# Side-chain changes in a minibinder against a ParB/Sulfiredoxin domain protein

The binder covered a surface made of an aromatic loop, a proline-containing loop with its flanking strands, and a helix bearing both hydrophobic and charged side chains. This surface belonged to a ParB/Sulfiredoxin domain-containing protein from Candidatus Saccharibacteria, and the 77-residue minibinder faced it mainly with its first two helices. All structures and binding outcomes here were computational predictions, not experimental measurements.

Target sequence: MKPKLKQEDYFFPFEWNEKAIWKIDAPVTDIELSQIEWLLDVDWFGTDEHPLTPNEVMANPELDPDHFKRIETADLSYPIDLGLNPRVNKLVPFDGLHRMCKAKLLGMEKIHCRMIPIEKAMRSDNTNGCSRLSAD

Starting binder: QSVLDDPENNQIAWDAITLARDAYMNPNDPDKEANADRFIEIYRLLMANDPAKFEEGKKALAEVAKAYRERKKELQQ

Predicted complex (target, then binder):
Amino acid sequence: MKPKLKQEDYFFPFEWNEKAIWKIDAPVTDIELSQIEWLLDVDWFGTDEHPLTPNEVMANPELDPDHFKRIETADLSYPIDLGLNPRVNKLVPFDGLHRMCKAKLLGMEKIHCRMIPIEKAMRSDNTNGCSRLSAD
Amino acid sequence: QSVLDDPENNQIAWDAITLARDAYMNPNDPDKEANADRFIEIYRLLMANDPAKFEEGKKALAEVAKAYRERKKELQQ
């Protein structure tokens, strides 16, 4: 059995604050959900002892009801914030994991996004920041 | 095959951003902005997906990181 993807392999090399990332000026565009759905098999949810992927929680909401509630109430009018993570050479969100989940549940093909240059994210105010995607 | 499809090369690009962040966050360095900018310039070479630019960036990172670490130690004395 192949092990799940581990969230620590996809951290950015700095701490960030989602609200500070929102202040960075970047145009809104769309991305195919298929380009970023692989992130839903990373163990962002659950606990260190019992890690869960977003796909597992969406399939069985009682496994992590707090995160599932956040998926249900996500507001898709706000674009997700993506950055190119150099460790994996792939787009990884600074913000919007629950919105990605909701878009998948709704059968959407695309989602609104912003491409945030890593050099701008690296310089943003990181007061009370973190290096993990779903730390809110 | 892309130069950025190699985990060893990806780690080098990661290191450049890590050093840029470290430089930017050093309140005791009057050159912190310039040091961060230099590492970002190197990062851009590494991420250009061009073997010649990647080698240029790798060489620059080794030289600039060494000088930066030595300078940082002097500032702590």
């Amino acid at each position: 059995m192949k092990p799940k993807l581990k969230q620590e392999d996809y951290f950015f090399p700095f701490e960030w604050n989602e609200k500070a990332i929102w202040k960075i000026d970047a145009p809104v565009t769309d991305i195919e959900l298929s380009q970023i759905e692989w992130l839903l098999d990373v163990d962002w949810f659950g606990t260190d002892e019992h890690p869960l992927t977003p796909n597992e929680v969406m399939a069985n909401p009682e496994l992590d009801p707090d995160h599932f509630k956040r998926i249900e109430t996500a507001d898709l009018s706000y674009p997700i914030d993506l950055g190119l993570n150099p460790r994996v050479n792939k787009l990884v969100p600074f913000d919007g994991l629950h919105r990605m989940c909701k878009a998948k549940l709704l059968g959407m093909e695309k989602i609104h996004c912003r491409m945030i240059p890593i050099e701008k994210a690296m310089r943003s105010d990181n007061t009370n920041g973190c290096s993990r995607l779903s730390a809110d | 095959q892309s130069v950025l499809d190699d985990p060893e090369n990806n780690q080098i690009a990661w290191d450049a951003i890590t050093l840029a962040r470290d430089a930017y966050m050093n309140p005791n360095d009057p050159d912190k902005e310039a040091n961060a900018d230099r590492f970002i310039e190197i990062y851009r070479l590494l991420m250009a997906n061009d073997p010649a630019k990647f080698e240029e960036g790798k060489k620059a990172l080794a030289e600039v990181a060494k000088a930066y670490r030595e300078r940082k130690k002097e500032l702590q004395q």

Each design was made from, and compared with, the best one so far, called the reference.

## 1. I40V

I40V, in binder helix 2, scored above the starting design and became the reference. Isoleucine had touched target Glu119 and Met122, whereas the smaller valine reached only Glu119. Binder Ile17 and Arg44 also settled against Glu119, with Ile17 leaving target Phe14. Less bulk may have let these neighbours fit the target helix better.

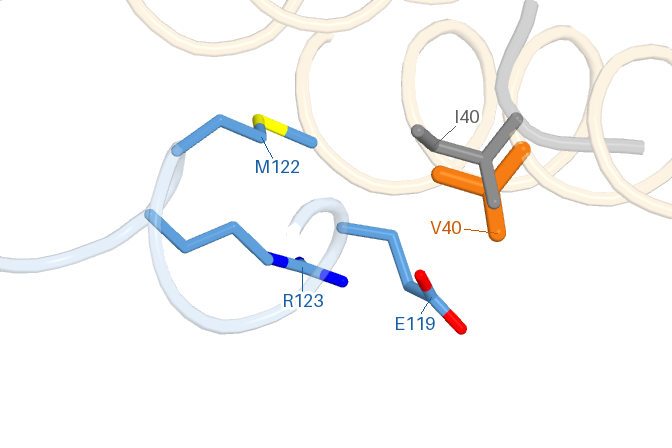
I40V beside target Glu119, Met122 and Arg123, with the old side chain gray, the new one orange and target residues blue. Dashes in these pictures mark polar contacts in a single prediction; the text goes by what most predictions agree on, which may be fewer bonds.

## 2. Y43F

Y43F, also in helix 2, scored below the reference. Without its hydroxyl, the ring still lay against target Pro86 and Ile118, so its own contacts did not explain the drop. Next to it, binder Arg44 lost its close fit against target Glu119.

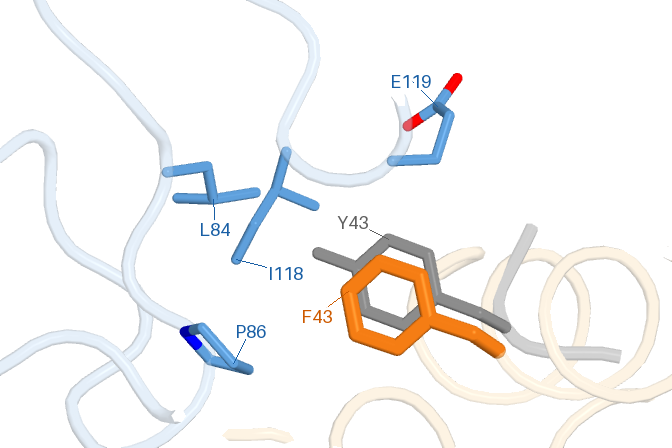
Y43F among target Leu84, Pro86, Ile118 and Glu119.

## 3. L4T

With L4T in the binder's N-terminal loop, the design scored far below the reference. Leucine had only grazed target Asn89, while threonine hydrogen-bonded to it. However, binder Ile17 and Arg44 lost packing against target Glu119, as did binder Met47 against target Leu84. The polar gain apparently did not offset a looser interface elsewhere.

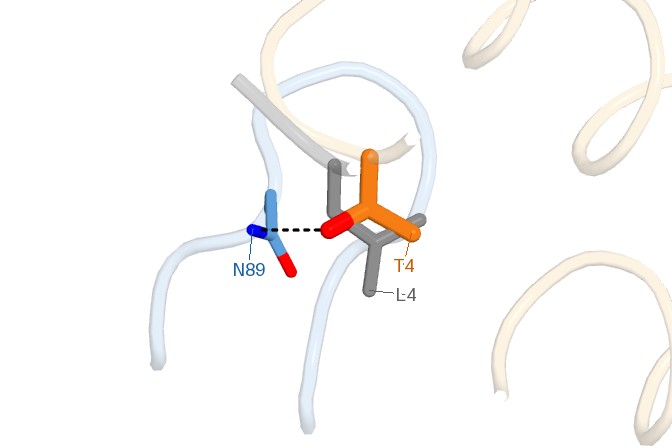
L4T next to target Asn89.

## 4. M47E

M47E, in helix 2, scored far below the reference. Methionine had rested on target Leu84 and Pro86, and the variant could not be placed reliably on the target. A carboxylate is costly to remove from water and probably suited this nonpolar patch poorly.

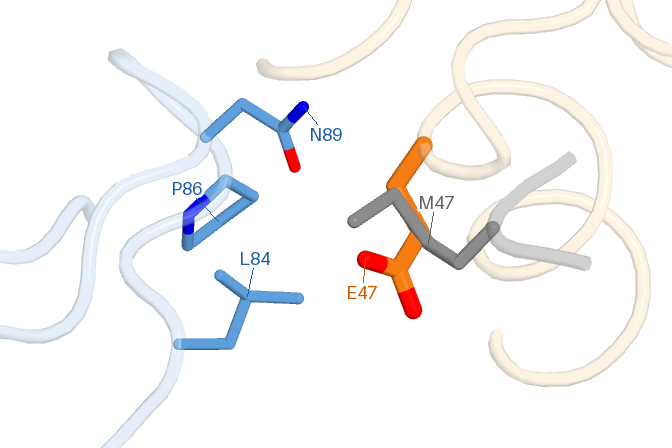
M47E near target Leu84, Pro86 and Asn89.

## 5. M47F

The M47F design scored far below the reference and gave no dependable binding geometry. Phenylalanine is hydrophobic, so that property alone seemed insufficient beside target Leu84 and Pro86. Taken with M47E, this suggested a need for methionine's slim, flexible shape as well as its nonpolar character.

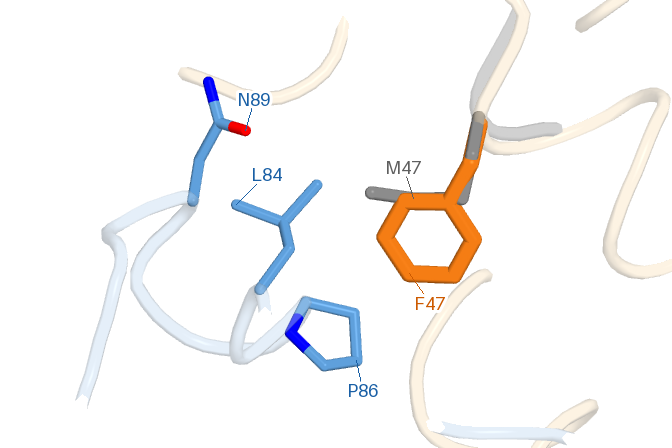
M47F laid onto the earlier design's pose, near target Leu84, Pro86 and Asn89.

## 6. A13V/I17L/Y43F/R44Q

Together, A13V/I17L/Y43F/R44Q scored far below the reference. In binder helix 1, Val13 pressed on target Pro86, which alanine had only brushed, and Leu17 kept target Ile118 but exchanged Glu119 for Pro13 and Phe14. In helix 2, Phe43 traded target Pro86 for Glu119, and Gln44 made a hydrogen bond to Glu119 in place of arginine's salt bridge.

Binder Met47 also left Pro86, and binder Arg21 lost its hydrogen bond to the target Met122 backbone. Losing the charge pair may have mattered, but no single change could be blamed.

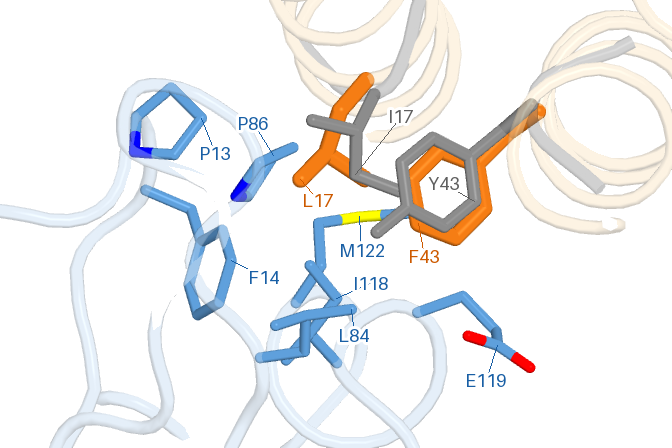
I17L/Y43F with target Pro13, Phe14, Pro86, Ile118 and Glu119.

## 7. Y24R

Y24R, in helix 1, scored below the reference. Arginine kept tyrosine's contact with target Arg123 and added hydrogen bonds to the backbone of target Met122 and Arg123, while binder Arg21 lost its own bond to Met122. The new arginine may have competed with Arg21, and it put a positive charge beside another on the target.

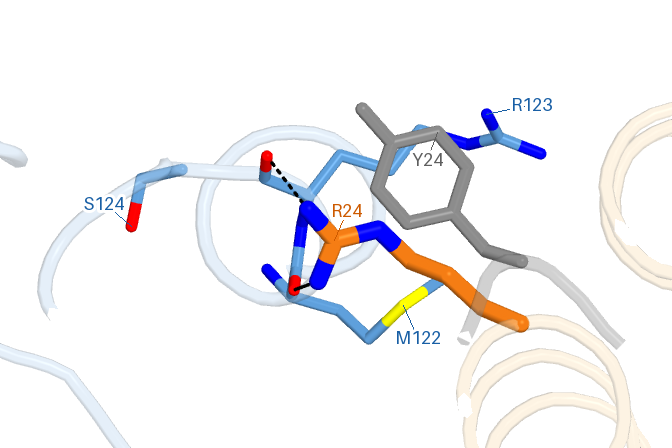
Y24R beside target Met122, Arg123 and Ser124.

## 8. W14K

The helix 1 change W14K scored far below the reference. Tryptophan had spanned target Phe12, Pro13 and Arg87, bridging the two loops, and with lysine the binder's placement was uncertain. A narrow, charged chain probably could not replace the broad ring, particularly next to an arginine.

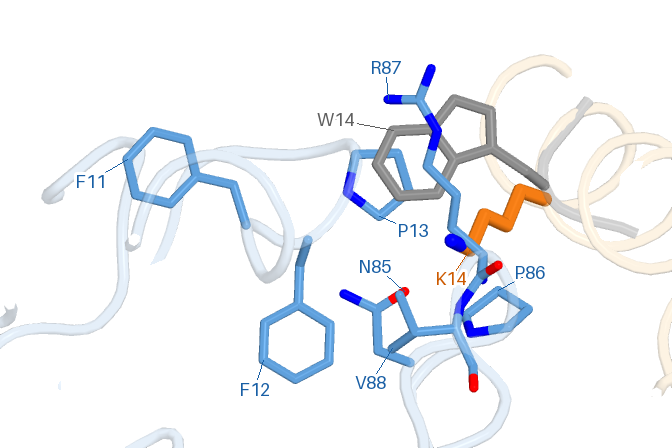
W14K laid onto the earlier design's pose, near target Phe11, Phe12, Pro13 and Arg87.

## 9. R21Y

R21Y, in helix 1, scored above the reference and was carried forward with I40V. Like arginine, tyrosine lay against target Phe14 and Met122. It also reached target Glu15, and its hydrogen bond went to that residue's backbone instead of Met122's. Binder Thr18 gained contact with target Pro13. A neutral ring with a polar tip plausibly suited this hydrophobic site edged by exposed backbone.

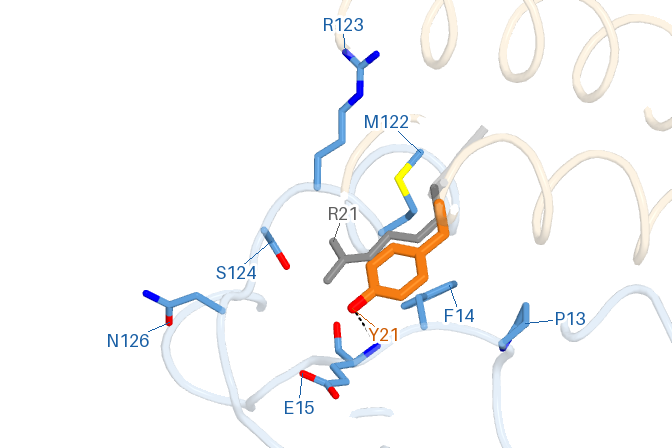
R21Y among target Pro13, Phe14, Glu15 and Met122.

## 10. Y43F

Made in the Tyr21 background, Y43F scored about level with the reference and was not kept. The ring stayed on target Ile118 and shifted from Pro86 to Glu119, while binder Ile17 gained target Phe14 and Met122. The contrast with design 2 suggested that the hydroxyl's value depended on the surrounding sequence.

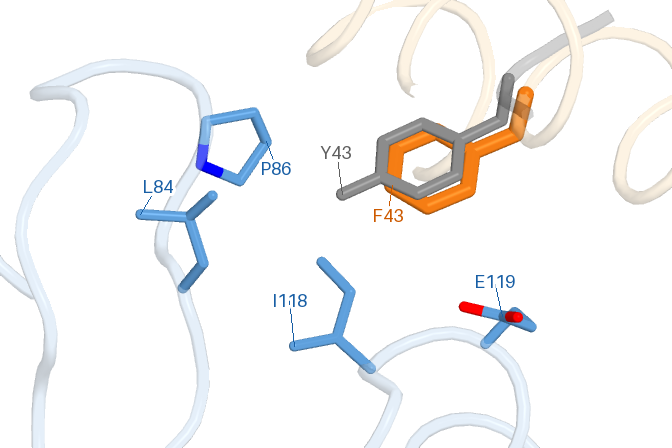
Y43F near target Leu84, Pro86, Ile118 and Glu119.

## 11. N10Q

N10Q, in helix 1, scored about the same as the reference, which stayed in place. Asparagine had touched target Arg87 and hydrogen-bonded to its backbone. The longer glutamine gave up that bond and lay along target Arg87, Val88 and Asn89, while binder Leu4 lost its backbone hydrogen bond to Asn89. Wider contact appeared to balance the lost bonds.

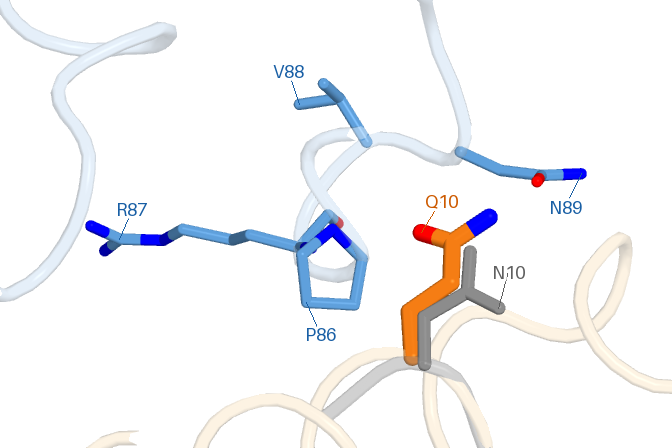
N10Q along target Pro86, Arg87, Val88 and Asn89.

## 12. S2D/N10Q/Y43F/K73R

S2D/N10Q/Y43F/K73R scored above the reference, and all four changes were kept. Binder Gln10 covered target Pro86, Arg87 and Val88, without asparagine's hydrogen bond. Binder Phe43 retained target Pro86 and Ile118 and added Glu119. Position 2 in the N-terminal loop and position 73 in helix 3 made no lasting target contact before or after.

The binder's N-terminus also rearranged: Gln1 met target Leu84 and replaced Leu4 in backbone hydrogen bonding to target Asn89, while Leu4 reached Pro86. Binder Thr18 left target Pro13. Neither N10Q nor Y43F had helped alone, so the gain could have come from their pairing or involved the other two changes.

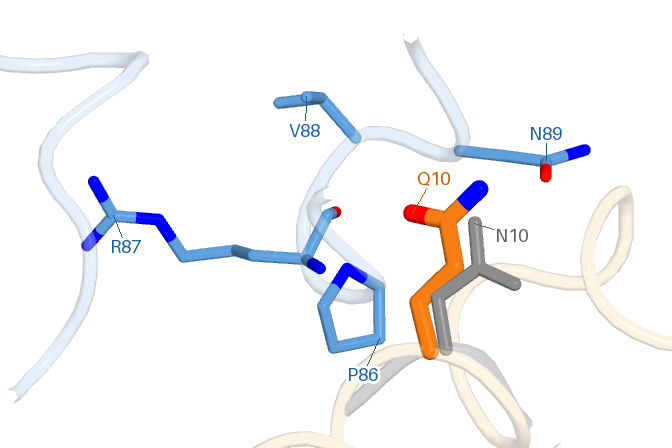
N10Q in the combined design, beside target Pro86, Arg87, Val88 and Asn89.

## 13. Y24V

With Y24V, the design scored far below the new reference. Tyrosine had leaned on target Met122 and Arg123 and hydrogen-bonded to target Asn126 and the Arg123 backbone. Valine, presumably too short, held none of these contacts. The recently gained contacts of binder Gln1 and Leu4 disappeared too.

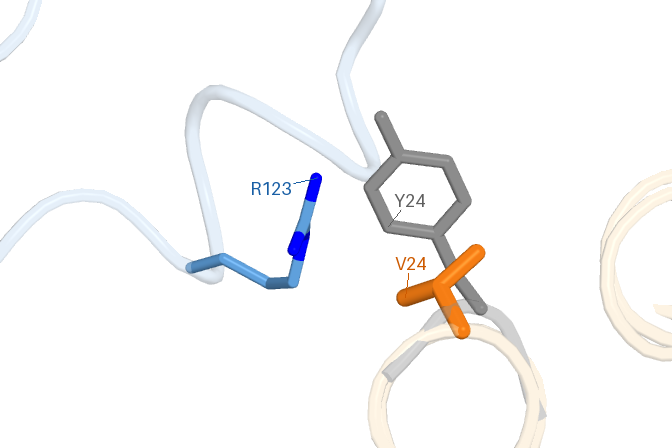
Y24V near target Arg123, with the old binder laid onto the new pose.

## 14. D37E

D37E, in helix 2, scored below the reference. Aspartate had formed a salt bridge with target Arg123, which glutamate scarcely contacted, suggesting that length mattered even with the charge conserved. Binder Gln1 lost its contacts and Leu4 left target Pro86, although binder Leu4 and Gln10 made new interactions with target Asn89.

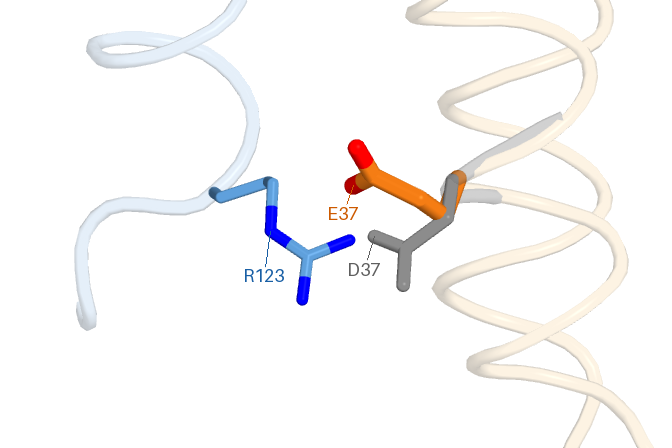
D37E opposite target Arg123.

## 15. L4H

The loop change L4H scored far below the reference. Leucine had nestled against target Pro86 and Asn89, whereas histidine made only a backbone hydrogen bond to Asn89. Binder Gln1 disengaged and Gln10 left Pro86, though binder Ala20 gained target Met122. As with threonine, a more polar residue seemed a poor substitute for leucine.

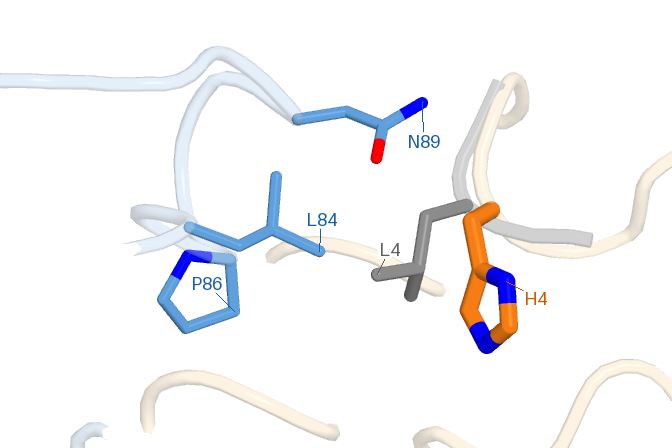
L4H near target Leu84, Pro86 and Asn89.

## 16. Q10H

Q10H scored far below the reference. Histidine restored the hydrogen bond to the target Arg87 backbone and touched Arg87 and Asn89, but gave up target Pro86 and Val88. Binder Gln1 disengaged, and Leu4 traded Pro86 for a backbone bond to Asn89. Asparagine had been tolerated with similar contacts, so these did not explain the size of the drop.

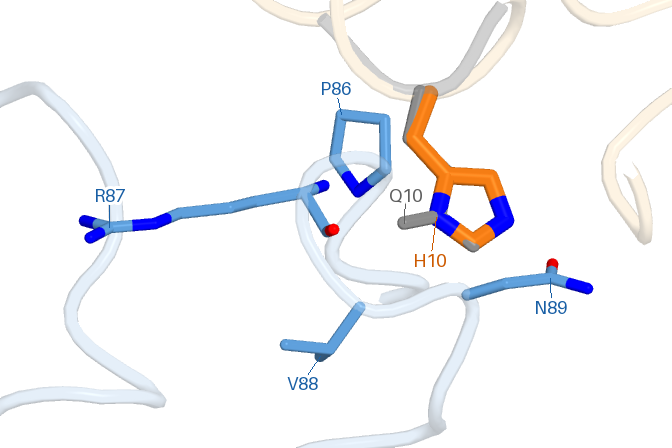
Q10H along target Pro86, Arg87, Val88 and Asn89.

## 17. Q1T

At the binder's N-terminus, Q1T scored on a par with the reference and was not adopted. Threonine lost glutamine's contact with target Leu84 and its backbone bond to Asn89, and binder Leu4 left target Pro86. These contacts therefore seemed dispensable, and their loss probably did not account for the drops in designs 13 to 16.

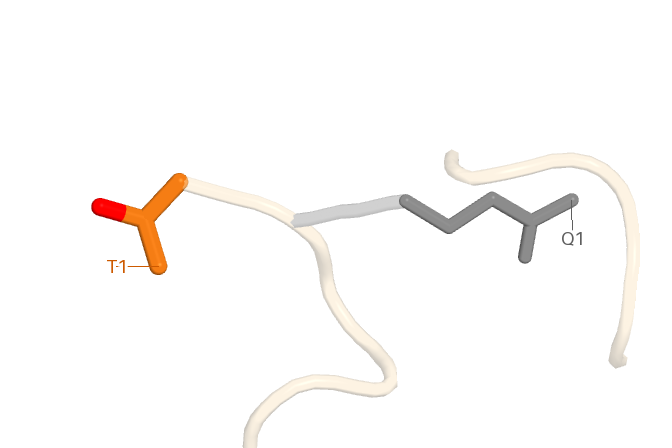
Q1T with the old binder laid onto the new pose and no target residue close enough to draw.

## What the predictions favored

Design 12 was the best overall and scored far above the start, carrying S2D/N10Q/R21Y/I40V/Y43F/K73R.

Final binder: QDVLDDPENQQIAWDAITLAYDAYMNPNDPDKEANADRFVEIFRLLMANDPAKFEEGKKALAEVAKAYRERKRELQQ

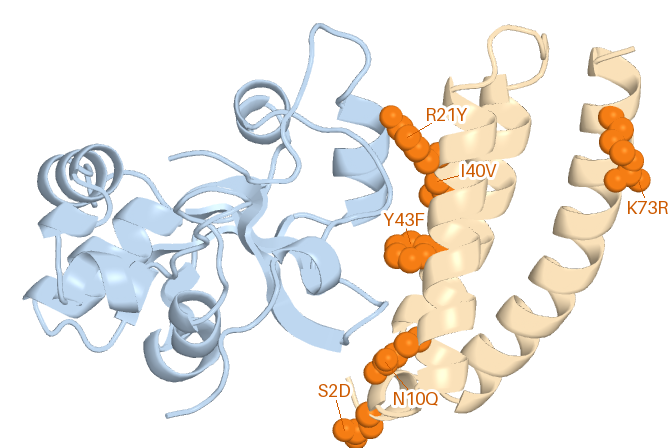
The final complex, with the target pale blue, the binder pale orange and side chains that differ from the start as orange spheres.

On binder helix 1, the predictions favored large aromatic residues: Trp14 across the two target loops, Tyr21 against target Phe14 and Met122, and Tyr24 against target Met122 and Arg123, with both tyrosines also hydrogen-bonding. Position 10 accepted either asparagine or glutamine. Ile17 lay in the middle of the interface but was never changed alone.

On helix 2, they favored a compact Val40, a short acidic Asp37 opposite target Arg123, and a flexible, nonpolar Met47 over target Leu84 and Pro86. Binder Arg44 paired with target Glu119, though its contribution was not isolated, and position 43 took tyrosine or phenylalanine depending on context. In the N-terminal loop, hydrophobic Leu4 was preferred.

For predicted binding, the changes to avoid were polar residues at binder position 4, histidine at 10, loss of the ring at 14 or 24, a longer acid at 37, and glutamate or phenylalanine at 47. New hydrogen bonds alone were no guarantee of improvement.